The binder covers a largely hydrophobic surface of a GYD domain-containing protein from Bauldia sp., where helices lie against strands and charged side chains line the rim.

Target sequence: MIFITQGRYTEHAMEGMLAKPEDRTPALNQLLERAGARLIDAYWTMGESDFLVIVEAENEHEWMKVLALTASTGGLCDLKTMVAISTADGKKAFEGAKALKESFHPAGED

The starting design is an 81-residue minibinder: SNNNGAGQAMFAAFSTDEINFLIKALDILDEIEEKAEDGEFSEESAEEFIEEAEELVENAEGDVDEEIKSRVLRLIAAVAQ

In silico complex, binder last:
Amino acid sequence: MIFITQGRYTEHAMEGMLAKPEDRTPALNQLLERAGARLIDAYWTMGESDFLVIVEAENEHEWMKVLALTASTGGLCDLKTMVAISTADGKKAFEGAKALKESFHPAGED
Amino acid sequence: SNNNGAGQAMFAAFSTDEINFLIKALDILDEIEEKAEDGEFSEESAEEFIEEAEELVENAEGDVDEEIKSRVLRLIAAVAQ
């Protein structure tokens, strides 16, 4: 399952980001693996949100725990999460709906 | 694809030490959830989890922001009750 999370940094988090540039990739990889998640892509954004991340995870519960914990720290705010599917999986869903519609015939139709 | 920038997005708010701290906090939250699902959760269990969280905060490795420590302890205490 694909999750798209957008959000903002708090003032406190922005102060910390300026003070400590570092390579956090090993620790981030451990956190994502712990949550059964794989990072697809990540962006800094302009406008209403500061960032957008795209992850693939089998378990929405585990990803929601990561989101809740990180939000509770006071570092992030205004988190919004969408569930997404690939266009390939979307095509399968439309093919399934077409098959279901064809198997269902209201009275007087054929 | 270069995922080194992953720490430059959502998780750029947290240092390596803070991410490691959060991983350990997740372990405590998982223990709480497992105990509750098994139907074995009690006031004694809640006290034990809160003590575990206090030890996590006291023993945090490296530089973990004090506000993060305080908020995570409050979260675990609230979830344990």

All structures and binding effects described here are computed, with none measured. The binder's N-terminal loop lays Met10, Phe11 and Phe14 against the target's hydrophobic residues, while its first and third helices meet the target's Leu69 and Thr73. Each variant is made from the current lead, initially the starting design, and compared with it. Substitutions always refer to the binder.

N20K replaces a first-helix asparagine that only grazes the target's Ala27 and Gln30. The change is predicted to be neutral for binding and is not kept. The lysine merely brushes Ala27, and its charge finds no partner.

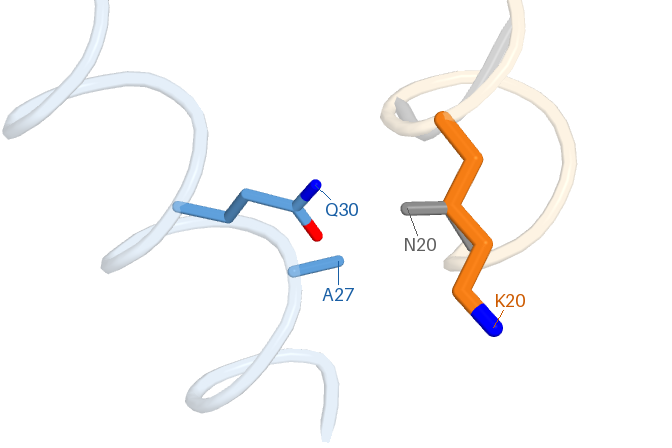
N20K beside the target's Ala27 and Gln30, with the old side chain gray, the new one orange and target residues blue. In every panel, a dashed line is a polar contact in that particular model; the discussion ignores those that don't recur across predictions.

Q8L/T16A alters loop residue Gln8, which skims the target's Glu22 and Arg24, and first-helix Thr16, which touches Ala27 and hydrogen-bonds to Glu22 through backbone and side chain. Carrying both, the binder is essentially unchanged in predicted binding, and the lead stands. Leu8 rests against Arg24, while Ala16 retains only the backbone bond. The threonine hydroxyl may be dispensable, or its loss may be offset.

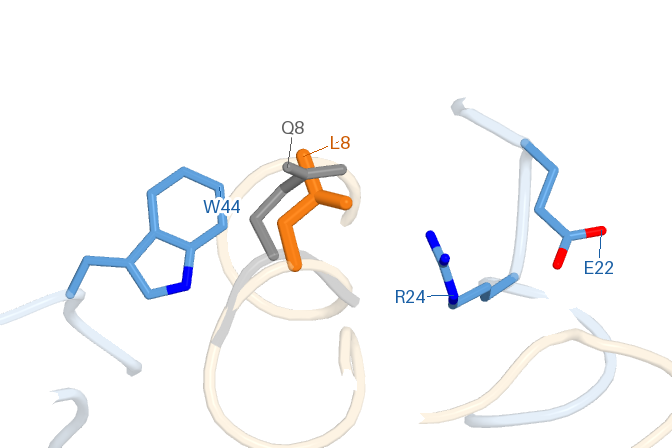
Q8L with the target's Glu22, Arg24 and Trp44.

A9E changes a loop alanine that lies against the target's Ala42, Tyr43 and Trp44 and bonds through its backbone to Tyr9. Following this substitution, predicted binding is reduced, so alanine stays. Glutamate preserves those contacts, but the binder's Met10, Phe11 and Asp65 lose packing against Leu67, Trp63 and His12, respectively. A longer, charged side chain probably fits poorly here and unsettles its neighbors.

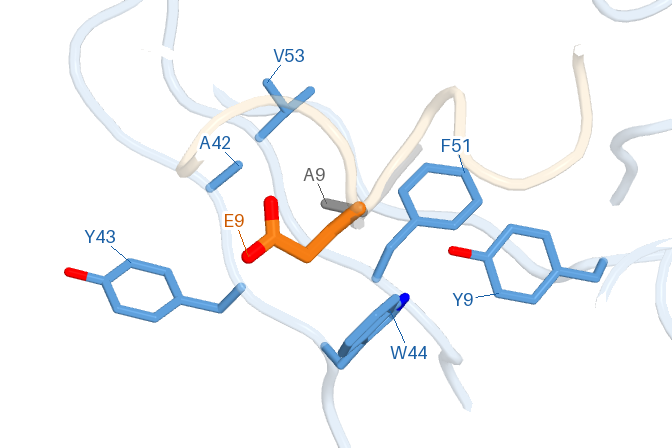
A9E among the target's Tyr9, Ala42, Tyr43, Trp44, Phe51 and Val53.

G5A adds a methyl group to a loop glycine with no persistent target contact. The change is computed to be neutral and is dropped. Alanine is equally detached.

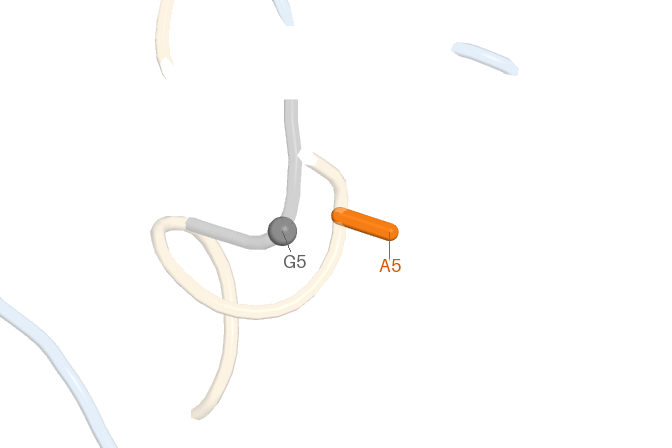
G5A, with no target residue near enough to draw.

D30S replaces a first-helix aspartate that forms salt bridges with the target's Arg34 and Lys65 but sits near the like-charged Glu62. The variant matches the current lead in predicted binding and is set aside. Serine hydrogen-bonds to Lys65, and the binder's Leu26 loses its backbone bond to Arg34. Relief from repulsion may balance the lost attractions.

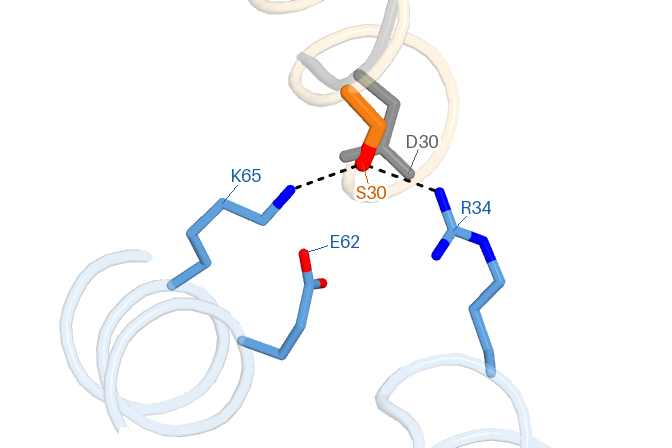
D30S with the target's Arg34, Glu62 and Lys65.

I23Q/E33V alters two first-helix residues. Ile23 leans on the target's Gln30 and Leu31, while Glu33, though close to Glu62, hydrogen-bonds to His61 and pairs with Lys65. With these substitutions, modelled binding is reduced, and neither is kept. Gln23 holds the old contacts and adds Arg34, but Val33 disengages, and the binder's loop residues 10 to 12 lose some packing. Losing Glu33's polar bonds is a plausible cause, although the two effects cannot be separated.

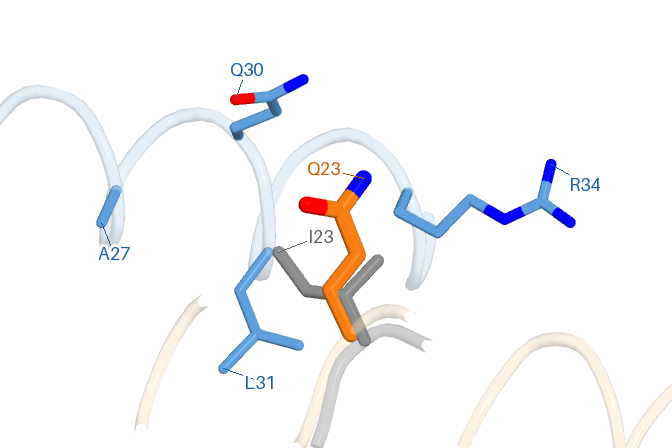
I23Q with the target's Ala27, Gln30, Leu31 and Arg34.

A6G/M10R changes two loop residues: Ala6, in slight contact with the target's Leu39 and Ala42, and Met10, nestled among Phe51, Val53, Leu67 and Leu76. The change hurts predicted binding severely and is discarded. No reliable bound arrangement emerges, so new contacts cannot be assigned. Forcing a charge into a hydrophobic pocket is the likeliest cause, though glycine's flexibility could contribute.

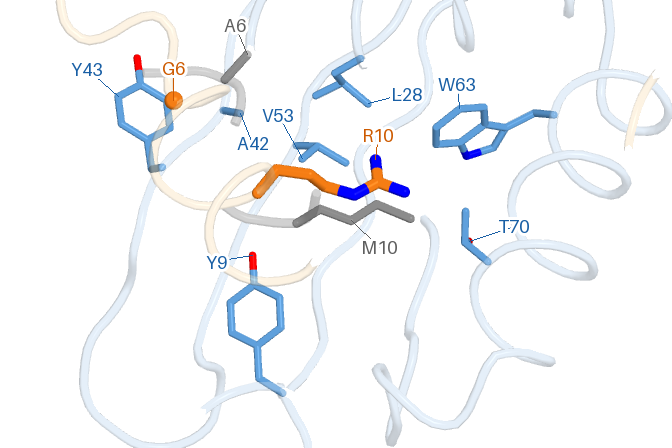
A6G/M10R with target residues including Tyr9, Leu28, Val53, Trp63 and Thr70.

N4H replaces a loop asparagine at the fringe of the target's Thr25. Carrying it, the binder is unchanged in expected binding, and asparagine remains. Histidine makes the same glancing contact.

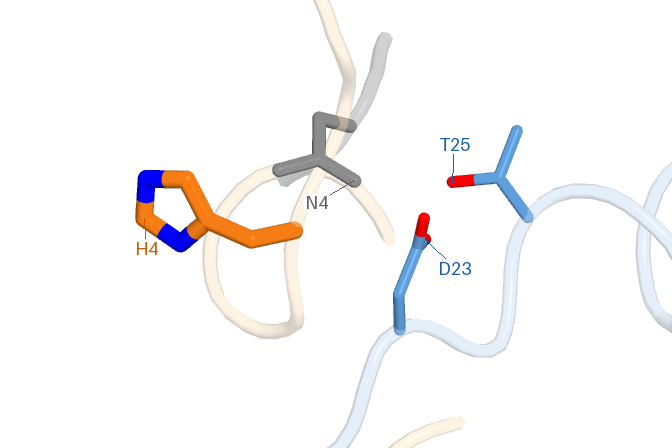
N4H near the target's Asp23 and Thr25.

L26F enlarges a first-helix leucine that contacts the target's Lys65 and Leu69 and bonds through its backbone to Arg34. Following L26F, predicted binding is essentially unaltered, and the lead stands. The ring adds packing against Arg34, Ala35 and Val66, but the backbone bond disappears, and the binder's Phe11 trades Trp63 for Leu32. Gains and losses appear to cancel.

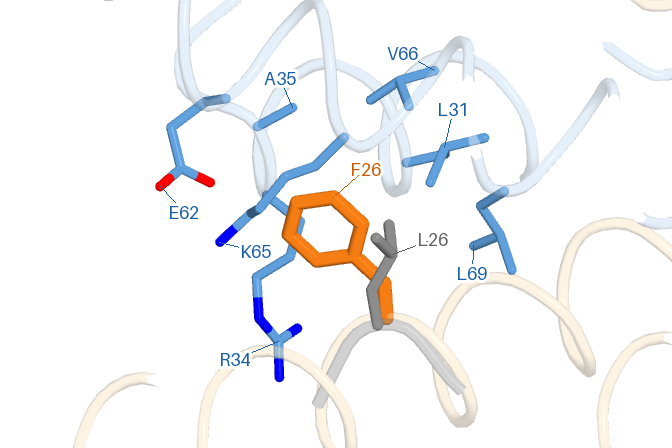
L26F with target residues including Arg34, Ala35, Lys65, Val66 and Leu69.

N3E/A6T alters the loop at Asn3, which has no lasting target contact, and Ala6, which grazes the target's Leu39 and Ala42. The change is predicted to be neutral and is not retained. Glu3 stays free and Thr6 only brushes Trp44, so neither seems to supply much grip.

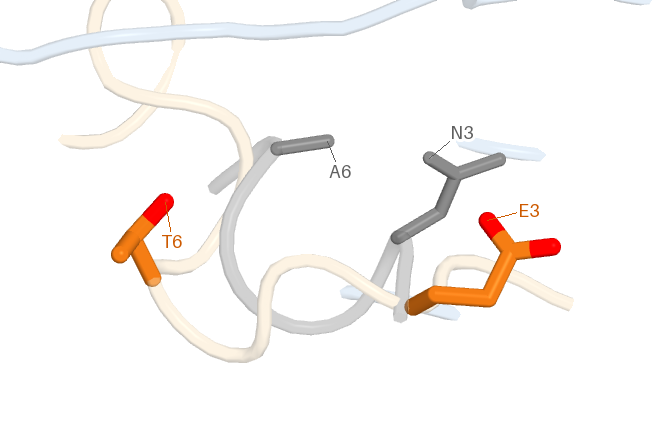
N3E/A6T, with the old binder overlaid on the new pose and no target residue near enough to draw.

L75F replaces a third-helix leucine resting on the target's Leu69. Carrying L75F, the binder is improved in predicted binding and becomes the current lead. Phenylalanine spans Ala68, Leu69 and Ser72, and the binder's Leu29 also reaches Leu69, although Arg71 loses touch with Ser72. The broad ring probably covers this helix face more completely, shielding more nonpolar surface from water.

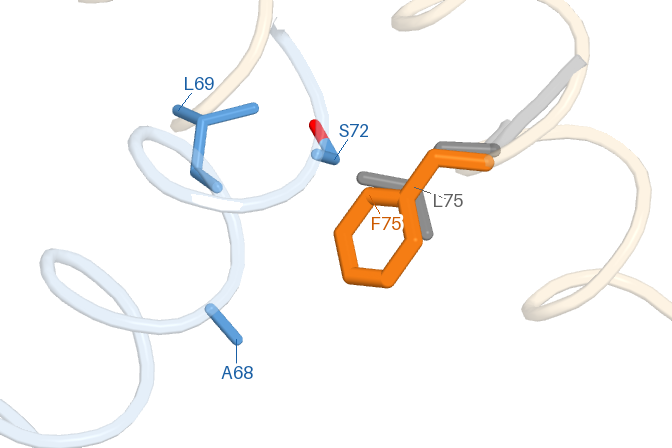
L75F against the target's Ala68, Leu69 and Ser72.

E33D shortens the first-helix acid that engages the target's His61 and Lys65. After this substitution, computed binding is unaltered, so glutamate stays. Aspartate loses packing against His61 but keeps the hydrogen bond and salt bridge, suggesting that the carboxylate matters more than its reach.

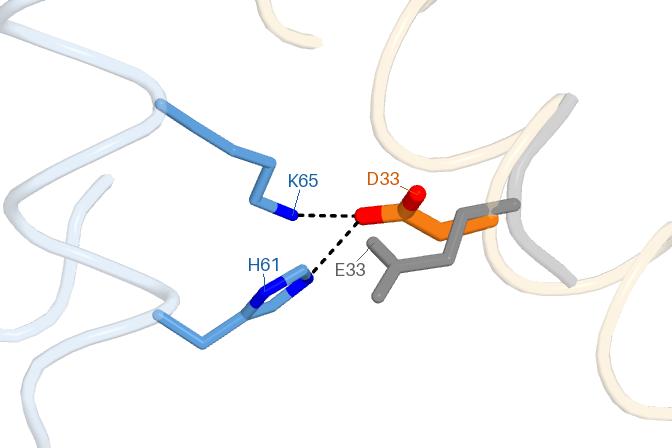
E33D with the target's His61 and Lys65.

F49L changes a second-helix residue lying away from the interface. The change is neutral for predicted binding and is dropped. Leucine likewise stays clear of the target.

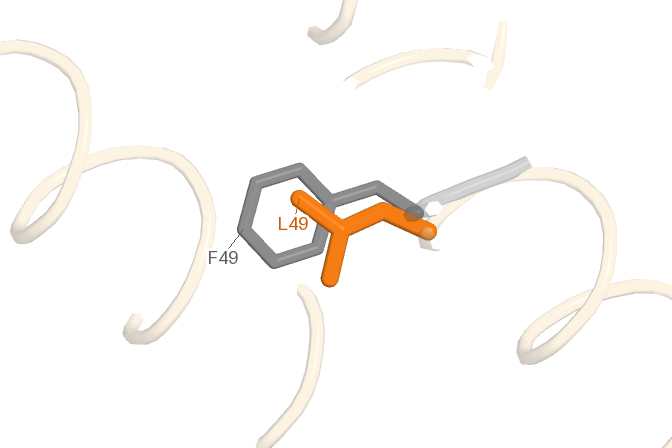
F49L, with no target residue close enough to show.

N3T replaces a loop asparagine that, in the current lead, skims the target's Leu39. The variant is unchanged in modelled binding and is not adopted. Threonine grazes Thr25 instead, apparently exchanging one marginal contact for another.

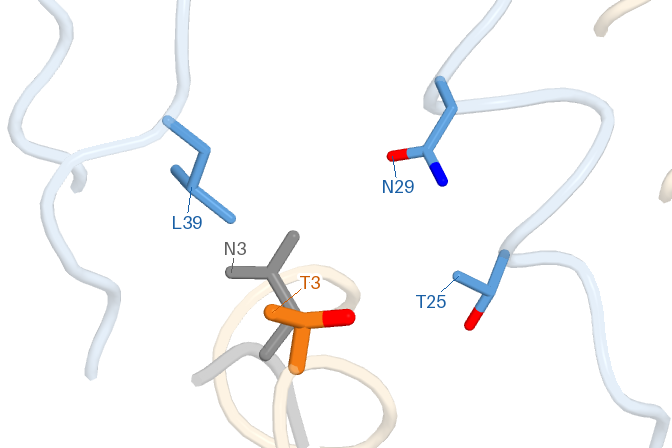
N3T near the target's Thr25, Asn29 and Leu39.

I23T substitutes the first-helix isoleucine lying against the target's Gln30 and Leu31. Following I23T, predicted binding is enhanced, and this variant becomes the current lead. Threonine contacts Leu31 and Arg34. Elsewhere, the binder's Leu26 gains Ala35 and Arg71 regains Ser72, while Asp30 loses its salt bridge to Arg34. A smaller branched residue may let the helix settle better. Gln23 also reached Arg34, but only alongside E33V, so that contact's value remains uncertain.

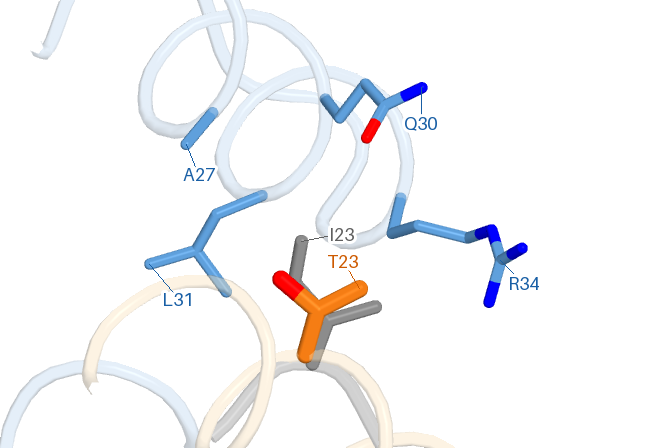
I23T with the target's Ala27, Gln30, Leu31 and Arg34.

Q8G/D30N alters loop residue Gln8, which now hydrogen-bonds to the target's Thr25 and touches Leu28, and first-helix Asp30, paired with Lys65 near Glu62. The change is predicted to help binding, and both substitutions enter the current lead. Gly8 makes only faint contacts, but the binder's Asn4 now hydrogen-bonds to Asn29, and the Gly5 backbone to Arg24 and Thr25. Asn30 hydrogen-bonds to Lys65 without repelling Glu62. Since removing that charge with serine was neutral, a reseated loop is an attractive explanation, but neither substitution is tested alone.

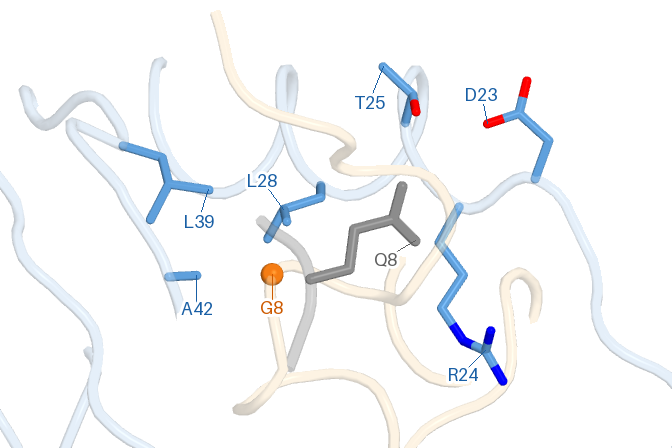
Q8G with target residues including Arg24, Thr25, Leu28, Leu39 and Ala42.

N20K is tried in this altered background, where Asn20 still sits at the edge of the target's Ala27 and Gln30. Carrying it, the binder is unchanged in predicted binding, and the lead stands. Lysine again does no more than brush Ala27.

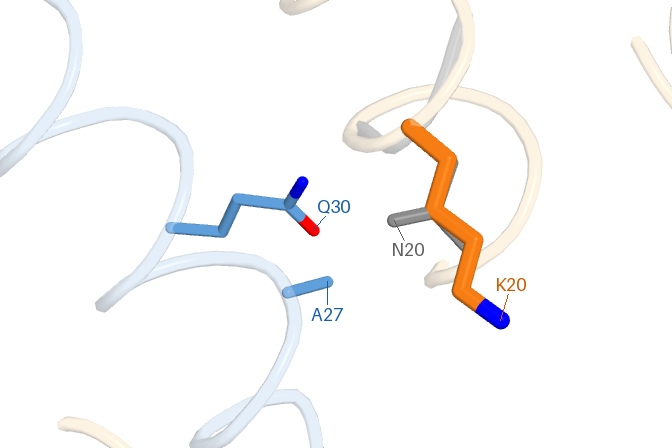
N20K beside the target's Ala27 and Gln30.

The best design overall carries Q8G/I23T/D30N/L75F. Its predicted binding is far better than that of the starting design, and its interface is modelled with confidence.

Final sequence: SNNNGAGGAMFAAFSTDEINFLTKALDILNEIEEKAEDGEFSEESAEEFIEEAEELVENAEGDVDEEIKSRVLRFIAAVAQ

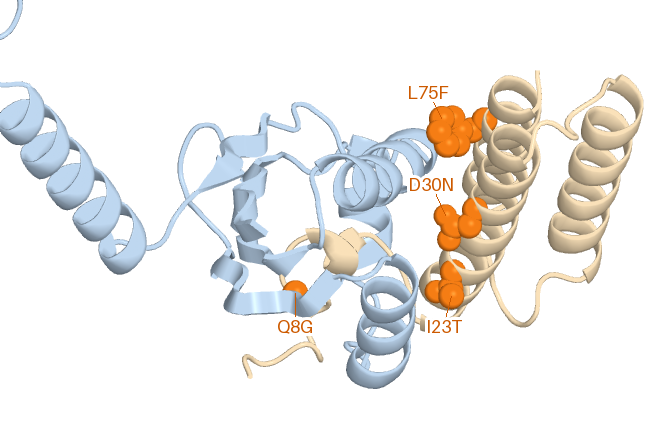
The final complex, with the target pale blue, the binder pale orange and side chains that differ from the start as orange spheres.

For this target, the predictions favor a hydrophobic loop at the center of the interface. The binder's Met10 occupies the pocket lined by the target's Phe51, Val53, Trp63 and Leu67, supported by Phe11 and Phe14, neither of which was varied. A small alanine suits position 9, and charge at 9 or 10 is best avoided, though arginine at 10 was tested only in a pair. Around the target's Leu69, the predictions favor nonpolar cover, particularly an aromatic ring at binder position 75, whereas extra bulk at 26 brings no gain.

At the rim, they favor a compact threonine at binder position 23 and an acid at 33 facing the target's His61 and Lys65. Position 30 can do without its charge, and asparagine there is favored together with glycine at 8, a pairing that accompanies new hydrogen bonds from the binder's N-terminal loop. The substitutions tried at peripheral positions 3, 4, 5, 20 and 49 offer little predicted benefit.